# Antibody Fv against a DUF4115 domain-containing protein

## The starting interface

The target is a DUF4115 domain-containing protein from Chromobacteriaceae, and the sequence used here may be one domain of it. The binder is an antibody Fv, a heavy-chain and a light-chain variable domain. Residues are numbered sequentially along each chain.

Target sequence: MADAASGHIQLNAQQAAWISVIDATGKKLQYGTLEAGSSKELTGTPPFQLKIGNAAQVQLSFNGQPVALTDKIRGTTAKIELK

Starting design, heavy-chain then light-chain: VH: EVQLQESGPSLVKPSQTLSLTCSVTGDSITSALWSWIRKFPGNKLEYMGYIIDDGNTYYHPSLKSRISITRDTSKNQYYLQLNSVTTEDTATYYCARGSFHYWGQGTSVTVSS VL: DIVLTQSPATLSVTPGDSVSLSCRASQSVQLWLHWYQQKSHESPRLLIKYANQRVSGIPSRFSGSGSGTDFTLSINSVETEDFGMYFCQQVFILPYTFGGGTKLEIK

Structures and outcomes alike are computed: each verdict reflects how good the interface is predicted to be, with no experiment behind it.

The two chains divide the site between them. The heavy-chain sits over target loop residues Ala56, Gln57 and Thr70 to Thr76. Its Leu33 packs against Ala56, Thr70 and Ile73, its Arg97 forms a salt bridge with Asp71, and its Asp53 lies against Arg74 and Gly75. The light-chain covers Pro66 and Ala68 with Tyr50, and Gln59, Leu60 and Pro66 with Trp32. Its third CDR loop runs along Gln14 and Gln59, largely through backbone hydrogen bonds.

Each step below changes one or two residues of the current lead, which is at first the starting design.

## Heavy-chain loops and the light-chain face at Pro66

Step 1 is heavy-chain Ser31Pro + light-chain Tyr50Arg. The pair appears strongly detrimental to predicted binding, and the current lead stays as it is. In the lead, the backbone of Ser31 hydrogen-bonds to target Arg74, while Tyr50 packs on Pro66 and Ala68. The model finds no reliable placement for the variant, so its new contacts cannot be read. Arginine puts a charge where an aromatic ring met nonpolar side chains, which may contribute, but the two mutations are not separated.

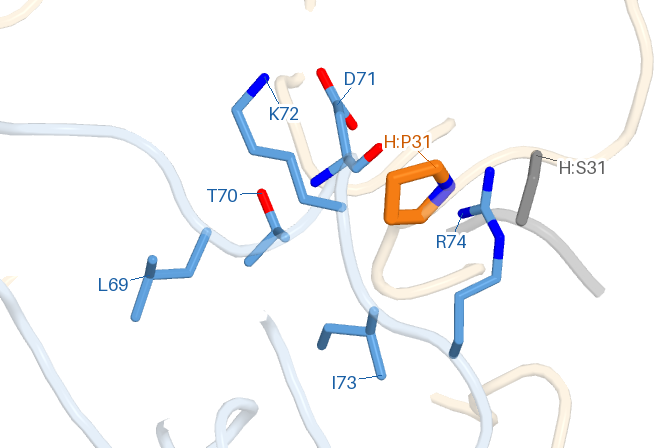
Heavy-chain Ser31Pro laid onto the earlier pose, near target Leu69 to Arg74, with the old side chain gray, the new one orange and the target's residues blue. Throughout, dashed lines are the polar contacts of just the one model drawn; some don't hold up in repeat predictions, and the text doesn't count them.

Step 2 is heavy-chain Ser99Tyr + light-chain Trp32Thr. Standing against the current lead: predicted to underperform it by a wide margin, so neither mutation is kept. Ser99 hydrogen-bonds to target Asp71 through both backbone and side chain, and Trp32 packs on Gln59, Leu60 and Pro66. Again no trustworthy pose emerges. Threonine offers far less surface than tryptophan, and tyrosine is much bulkier than serine; either change could be to blame.

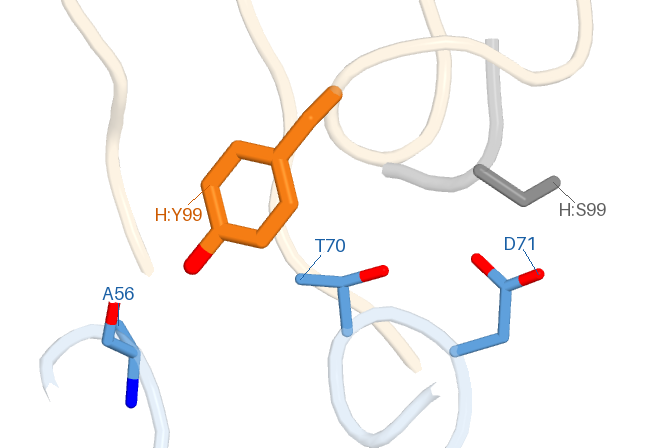
Heavy-chain Ser99Tyr laid onto the earlier pose, with target Ala56, Thr70 and Asp71.

Step 3 is heavy-chain Ser99Tyr + light-chain Asn at position 50, that is, Tyr50Asn. The variant's predicted binding to the target falls far short of the current lead, which carries on unchanged. The contacts at stake are the Ser99 hydrogen bonds to Asp71 and the Tyr50 packing on Pro66 and Ala68. The prediction does not settle on an arrangement to replace them. Asparagine is small and polar, a plausible mismatch for that nonpolar patch, though Ser99Tyr is present here too.

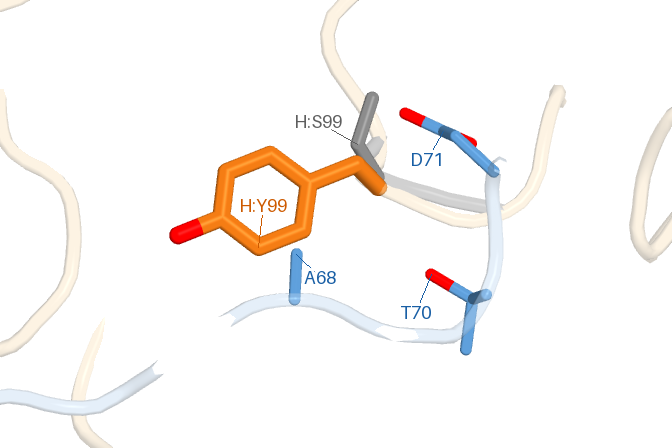
Heavy-chain Ser99Tyr laid onto the earlier pose, with target Ala68, Thr70 and Asp71.

Step 4 is heavy-chain Asp53Glu + Tyr58Arg. Together they appear strongly detrimental to predicted binding, and both are dropped. Asp53 packs on target Arg74 and Gly75 and its side chain hydrogen-bonds to the backbone of Gly75; Tyr58 only grazes Gln57. The variant's interface is too uncertain to interpret. Glutamate keeps the negative charge, so loss of charge at position 53 cannot be the explanation. Its extra length or the new arginine might be, and this step cannot say which.

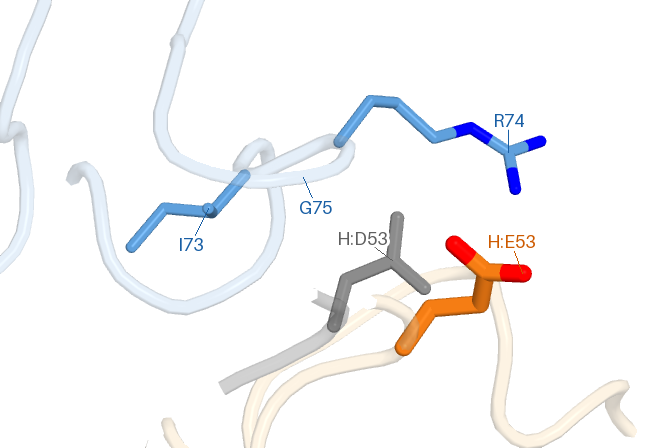
Heavy-chain Asp53Glu near target Ile73, Arg74 and Gly75.

## Light-chain CDR3 and the heavy-chain center

Step 5 is light-chain Phe92Trp. Standing against the current lead: predicted to outperform it, so Trp92 is carried forward. Phe92 packs on target Gln59 and makes backbone hydrogen bonds to Gln14 and Gln59. Trp92 keeps all of these and also packs on Asn12. The larger aromatic surface probably accounts for the added contact. The gain comes even though heavy-chain Ser31 loses its backbone hydrogen bond to Arg74.

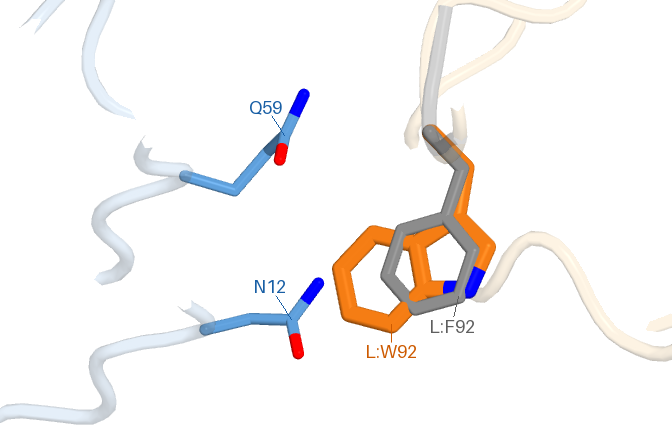
Light-chain Phe92Trp beside target Asn12 and Gln59.

Step 6 is heavy-chain Leu33Ile + Gly98Leu. The variant's predicted binding to the target drops far below the current lead, and neither mutation stays. Leu33 packs on Ala56, Thr70 and Ile73 and shares a backbone-to-backbone hydrogen bond with Thr70; the backbone of Gly98 also bonds to Thr70. No dependable pose shows what becomes of them. Leucine to isoleucine is a mild change in chemistry, whereas glycine to leucine adds a whole side chain, so crowding at position 98 is a reasonable suspicion, not a finding.

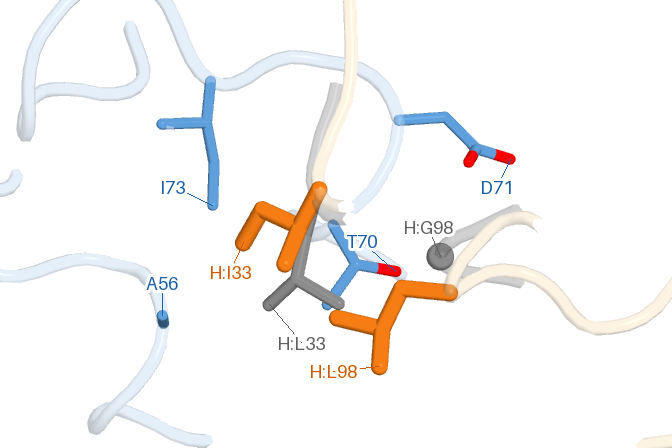
Heavy-chain Leu33Ile and Gly98Leu laid onto the earlier pose, with target Ala56, Thr70, Asp71 and Ile73.

Step 7 is light-chain Val91Asn + Trp92Gln. This pair appears strongly detrimental to predicted binding, and the current lead keeps Val91 and Trp92. Val91 has only a marginal contact with target Gln59, while Trp92 packs on Asn12 and Gln59. The model gives no clear replacement interface. Glutamine lacks the aromatic surface of tryptophan, which fits the drop, but the share owed to Val91Asn is unknown.

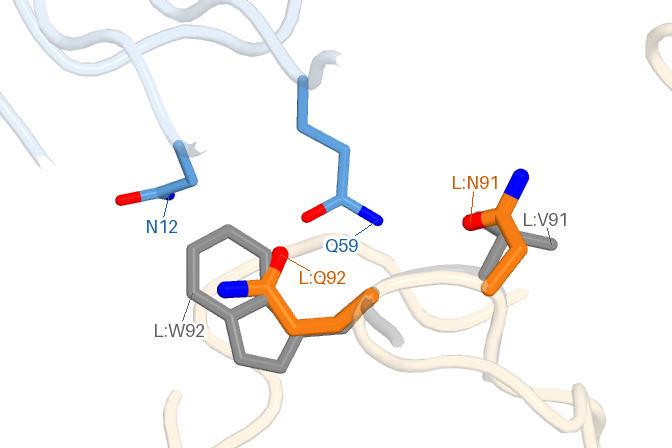
Light-chain Val91Asn and Trp92Gln near target Asn12 and Gln59.

## Heavy-chain CDR2 and the light-chain aromatics

Step 8 is heavy-chain Asp53Tyr. Standing against the current lead: predicted to underperform it by a wide margin, so Asp53 remains. This time the contacts are legible. Tyr53 still packs on target Gly75, but the contact with Arg74 and the side-chain hydrogen bond to the Gly75 backbone are gone. Light-chain Leu94 also loses its backbone hydrogen bond to Gln14. Swapping an acid for a neutral ring beside Arg74 is a likely part of the problem.

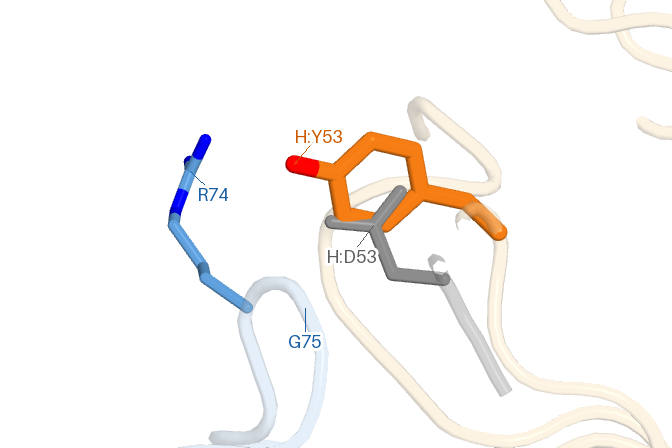
Heavy-chain Asp53Tyr near target Arg74 and Gly75.

Step 9 is heavy-chain Ser31Phe + light-chain Trp32Val. The variant's predicted binding to the target is far weaker than that of the current lead, which is retained. Ser31 now has only slight contact with Asp71, Lys72 and Ile73, whereas Trp32 packs on Gln59, Leu60 and Pro66. The new placement is unresolved. Valine is nonpolar but much smaller than tryptophan, so lost surface may matter here, with Ser31Phe an unseparated partner.

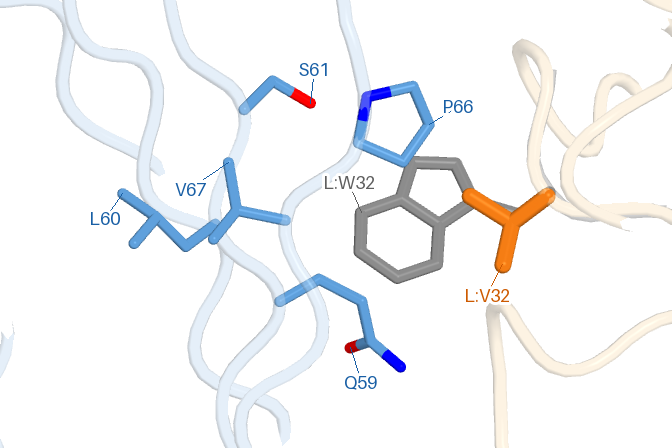
Light-chain Trp32Val laid onto the earlier pose, with target Gln59, Leu60, Ser61, Pro66 and Val67.

Step 10 is light-chain Tyr50Pro. By itself it appears strongly detrimental to predicted binding, and Tyr50 stays. The residue packs on target Pro66 and Ala68, and the model cannot place the proline variant with confidence. Because nothing else changes, this step ties the loss to position 50. Proline has no aromatic ring to spread over the patch, which is the simplest reading.

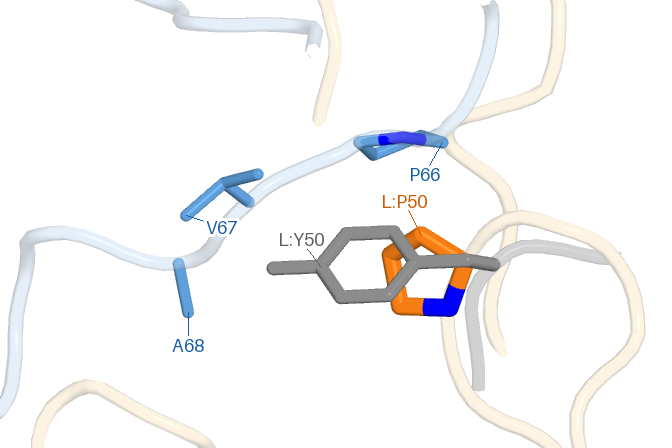
Light-chain Tyr50Pro laid onto the earlier pose, with target Pro66, Val67 and Ala68.

Step 11 is light-chain Trp92Tyr. Standing against the current lead: predicted to underperform it, though less drastically than the variants just before, so Trp92 is kept. Tyr92 preserves the backbone hydrogen bonds to Gln14 and Gln59 and the packing on Gln59, but loses Asn12. Leu94's backbone hydrogen bond to Gln14 disappears as well. Tyrosine's smaller ring system probably explains the missing Asn12 contact.

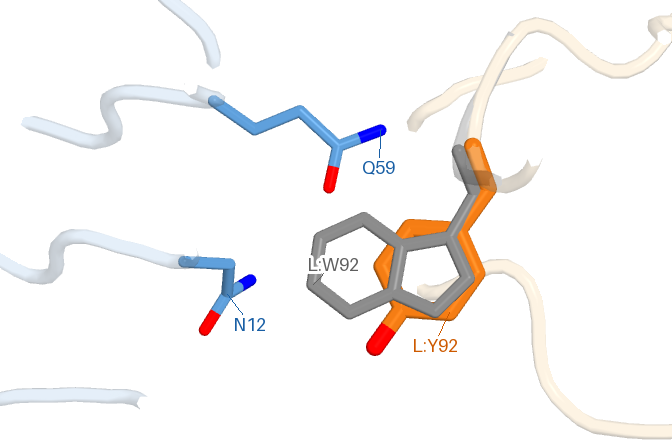
Light-chain Trp92Tyr beside target Asn12 and Gln59.

## The heavy-chain edge from Asp71 to Arg74

Step 12 is heavy-chain Ser31Glu + Asn56Thr. The variant's predicted binding to the target outperforms the current lead, and both mutations are carried forward. Ser31 has only slight contact with the target; Glu31 forms a salt bridge with Arg74 and a backbone-to-backbone hydrogen bond with Ile73. Asn56 merely brushes Thr76, and Thr56 has no steady contact. Opposite charges make Glu31 the likelier contributor, though the pair is never split. Elsewhere, heavy-chain Ala32 and Ser99 and light-chain Gln53 gain hydrogen bonds, while Leu94 still lacks its bond to Gln14.

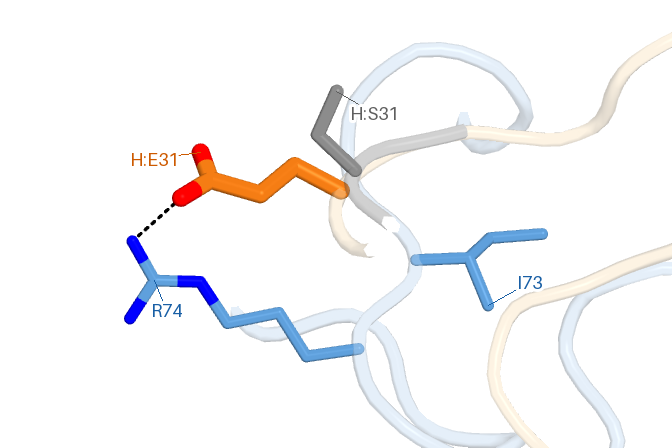
Heavy-chain Ser31Glu near target Ile73 and Arg74.

Step 13 is heavy-chain Arg97His. It appears detrimental to predicted binding, and Arg97 is retained. Arg97 packs on target Asp71 and forms a salt bridge with it; His97 hardly reaches it. Histidine is shorter and less reliably charged, consistent with losing that bridge. The backbone bonds from Glu31 and Ala32 to Ile73 go too, and a regained Leu94 bond to Gln14 does not make up for it.

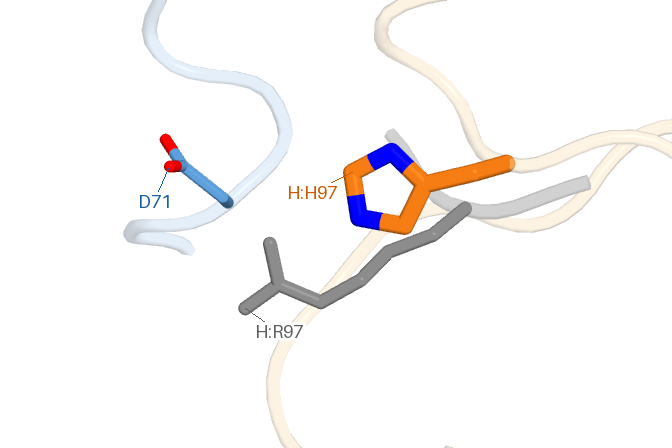
Heavy-chain Arg97His near target Asp71.

## Light-chain CDR3 again, and the rim of heavy-chain CDR2

Step 14 is light-chain Val91Leu + Ile93Leu. Standing against the current lead: predicted to outperform it, so both leucines are carried forward. Leu91 touches Gln59 as lightly as Val91 does, but Leu93 packs on Gln14, which Ile93 only grazes, and Leu94 recovers its backbone hydrogen bond to Gln14. Some heavy-chain contacts with Ile73 are lost in exchange. The closer fit on Gln14 may underlie the gain, but the two mutations are not tested apart.

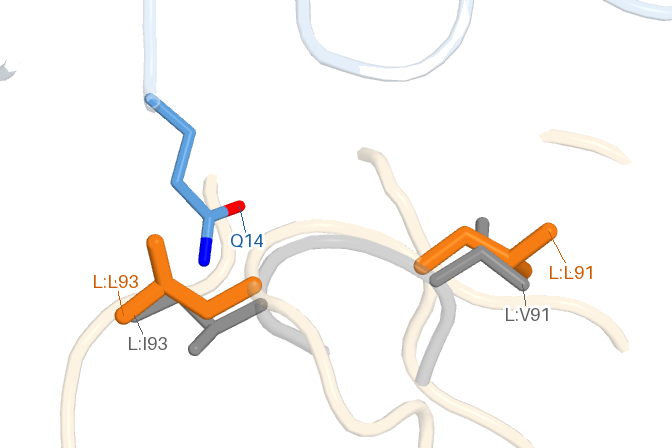
Light-chain Val91Leu and Ile93Leu near target Gln14.

Step 15 is heavy-chain Asp53Trp + light-chain Tyr50Phe. The variant's predicted binding to the target trails the current lead by a wide margin, and both are rejected. Phe50 still packs on Pro66 and Ala68. Trp53 keeps Gly75 but loses Arg74 and the side-chain hydrogen bond to the Gly75 backbone, the same local losses as Asp53Tyr. That makes Asp53Trp the stronger suspect, without clearing Tyr50Phe.

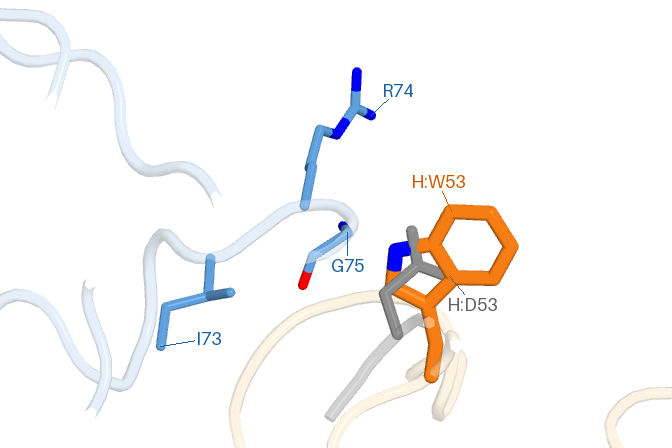
Heavy-chain Asp53Trp near target Ile73, Arg74 and Gly75.

Step 16 is heavy-chain Tyr58Asn. It appears inconsequential for predicted binding, and the current lead stays unchanged. Both residues make only a faint contact with target Gln57, so little seems to depend on this side chain.

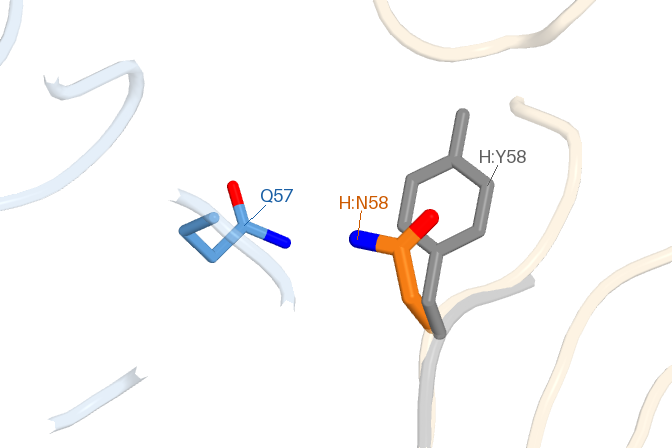
Heavy-chain Tyr58Asn near target Gln57.

The overall best is therefore the lead from step 14, carrying heavy-chain Ser31Glu + Asn56Thr and light-chain Val91Leu + Phe92Trp + Ile93Leu. It is predicted to be far better than the starting design.

Final design, heavy-chain then light-chain: VH: EVQLQESGPSLVKPSQTLSLTCSVTGDSITEALWSWIRKFPGNKLEYMGYIIDDGTTYYHPSLKSRISITRDTSKNQYYLQLNSVTTEDTATYYCARGSFHYWGQGTSVTVSS VL: DIVLTQSPATLSVTPGDSVSLSCRASQSVQLWLHWYQQKSHESPRLLIKYANQRVSGIPSRFSGSGSGTDFTLSINSVETEDFGMYFCQQLWLLPYTFGGGTKLEIK

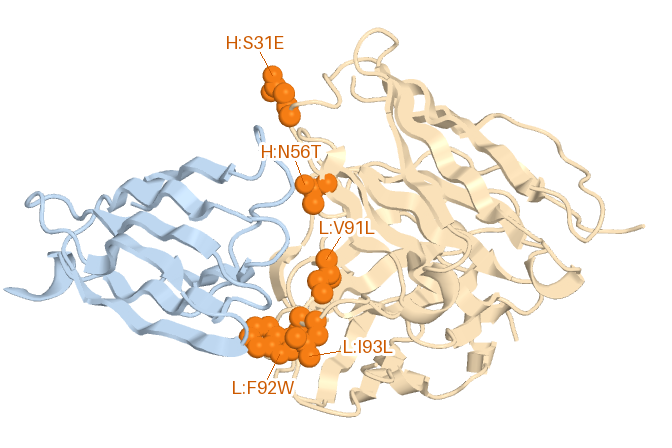
The whole final complex, target pale blue and binder pale orange, with the side chains that differ from the start as orange spheres.

## What this target wants from a binder

The predictions favor matching charges along the target's Asp71 to Arg74 loop. Heavy-chain Arg97 suits Asp71, and histidine is a poorer substitute. Heavy-chain Asp53 suits Arg74 and Gly75: tyrosine alone fails there, and tryptophan and glutamate fail in pairs, so an acid of the right size seems best. Glutamate at heavy-chain 31 looks useful opposite Arg74, with the caveat that it arrives alongside Asn56Thr.

On the light-chain side, they favor broad aromatic surface. At position 92, tryptophan does better than phenylalanine or tyrosine, apparently by reaching Asn12 as well as Gln59. Tyr50 is worth keeping over Pro66 and Ala68: proline alone is costly, arginine and asparagine fail in combinations, and phenylalanine is unresolved. Trp32 is best left alone, since both smaller replacements fail, though always with a partner mutation. Leucines at 91 and 93 help as a pair, with position 93 making the clearer new contact, on Gln14.

Heavy-chain Leu33, Gly98 and Ser99 sit close to Thr70 and Asp71, and the predictions give no support for changing them, though none is tested alone. Heavy-chain Tyr58 tolerates asparagine and offers more freedom, but arginine there remains an open question.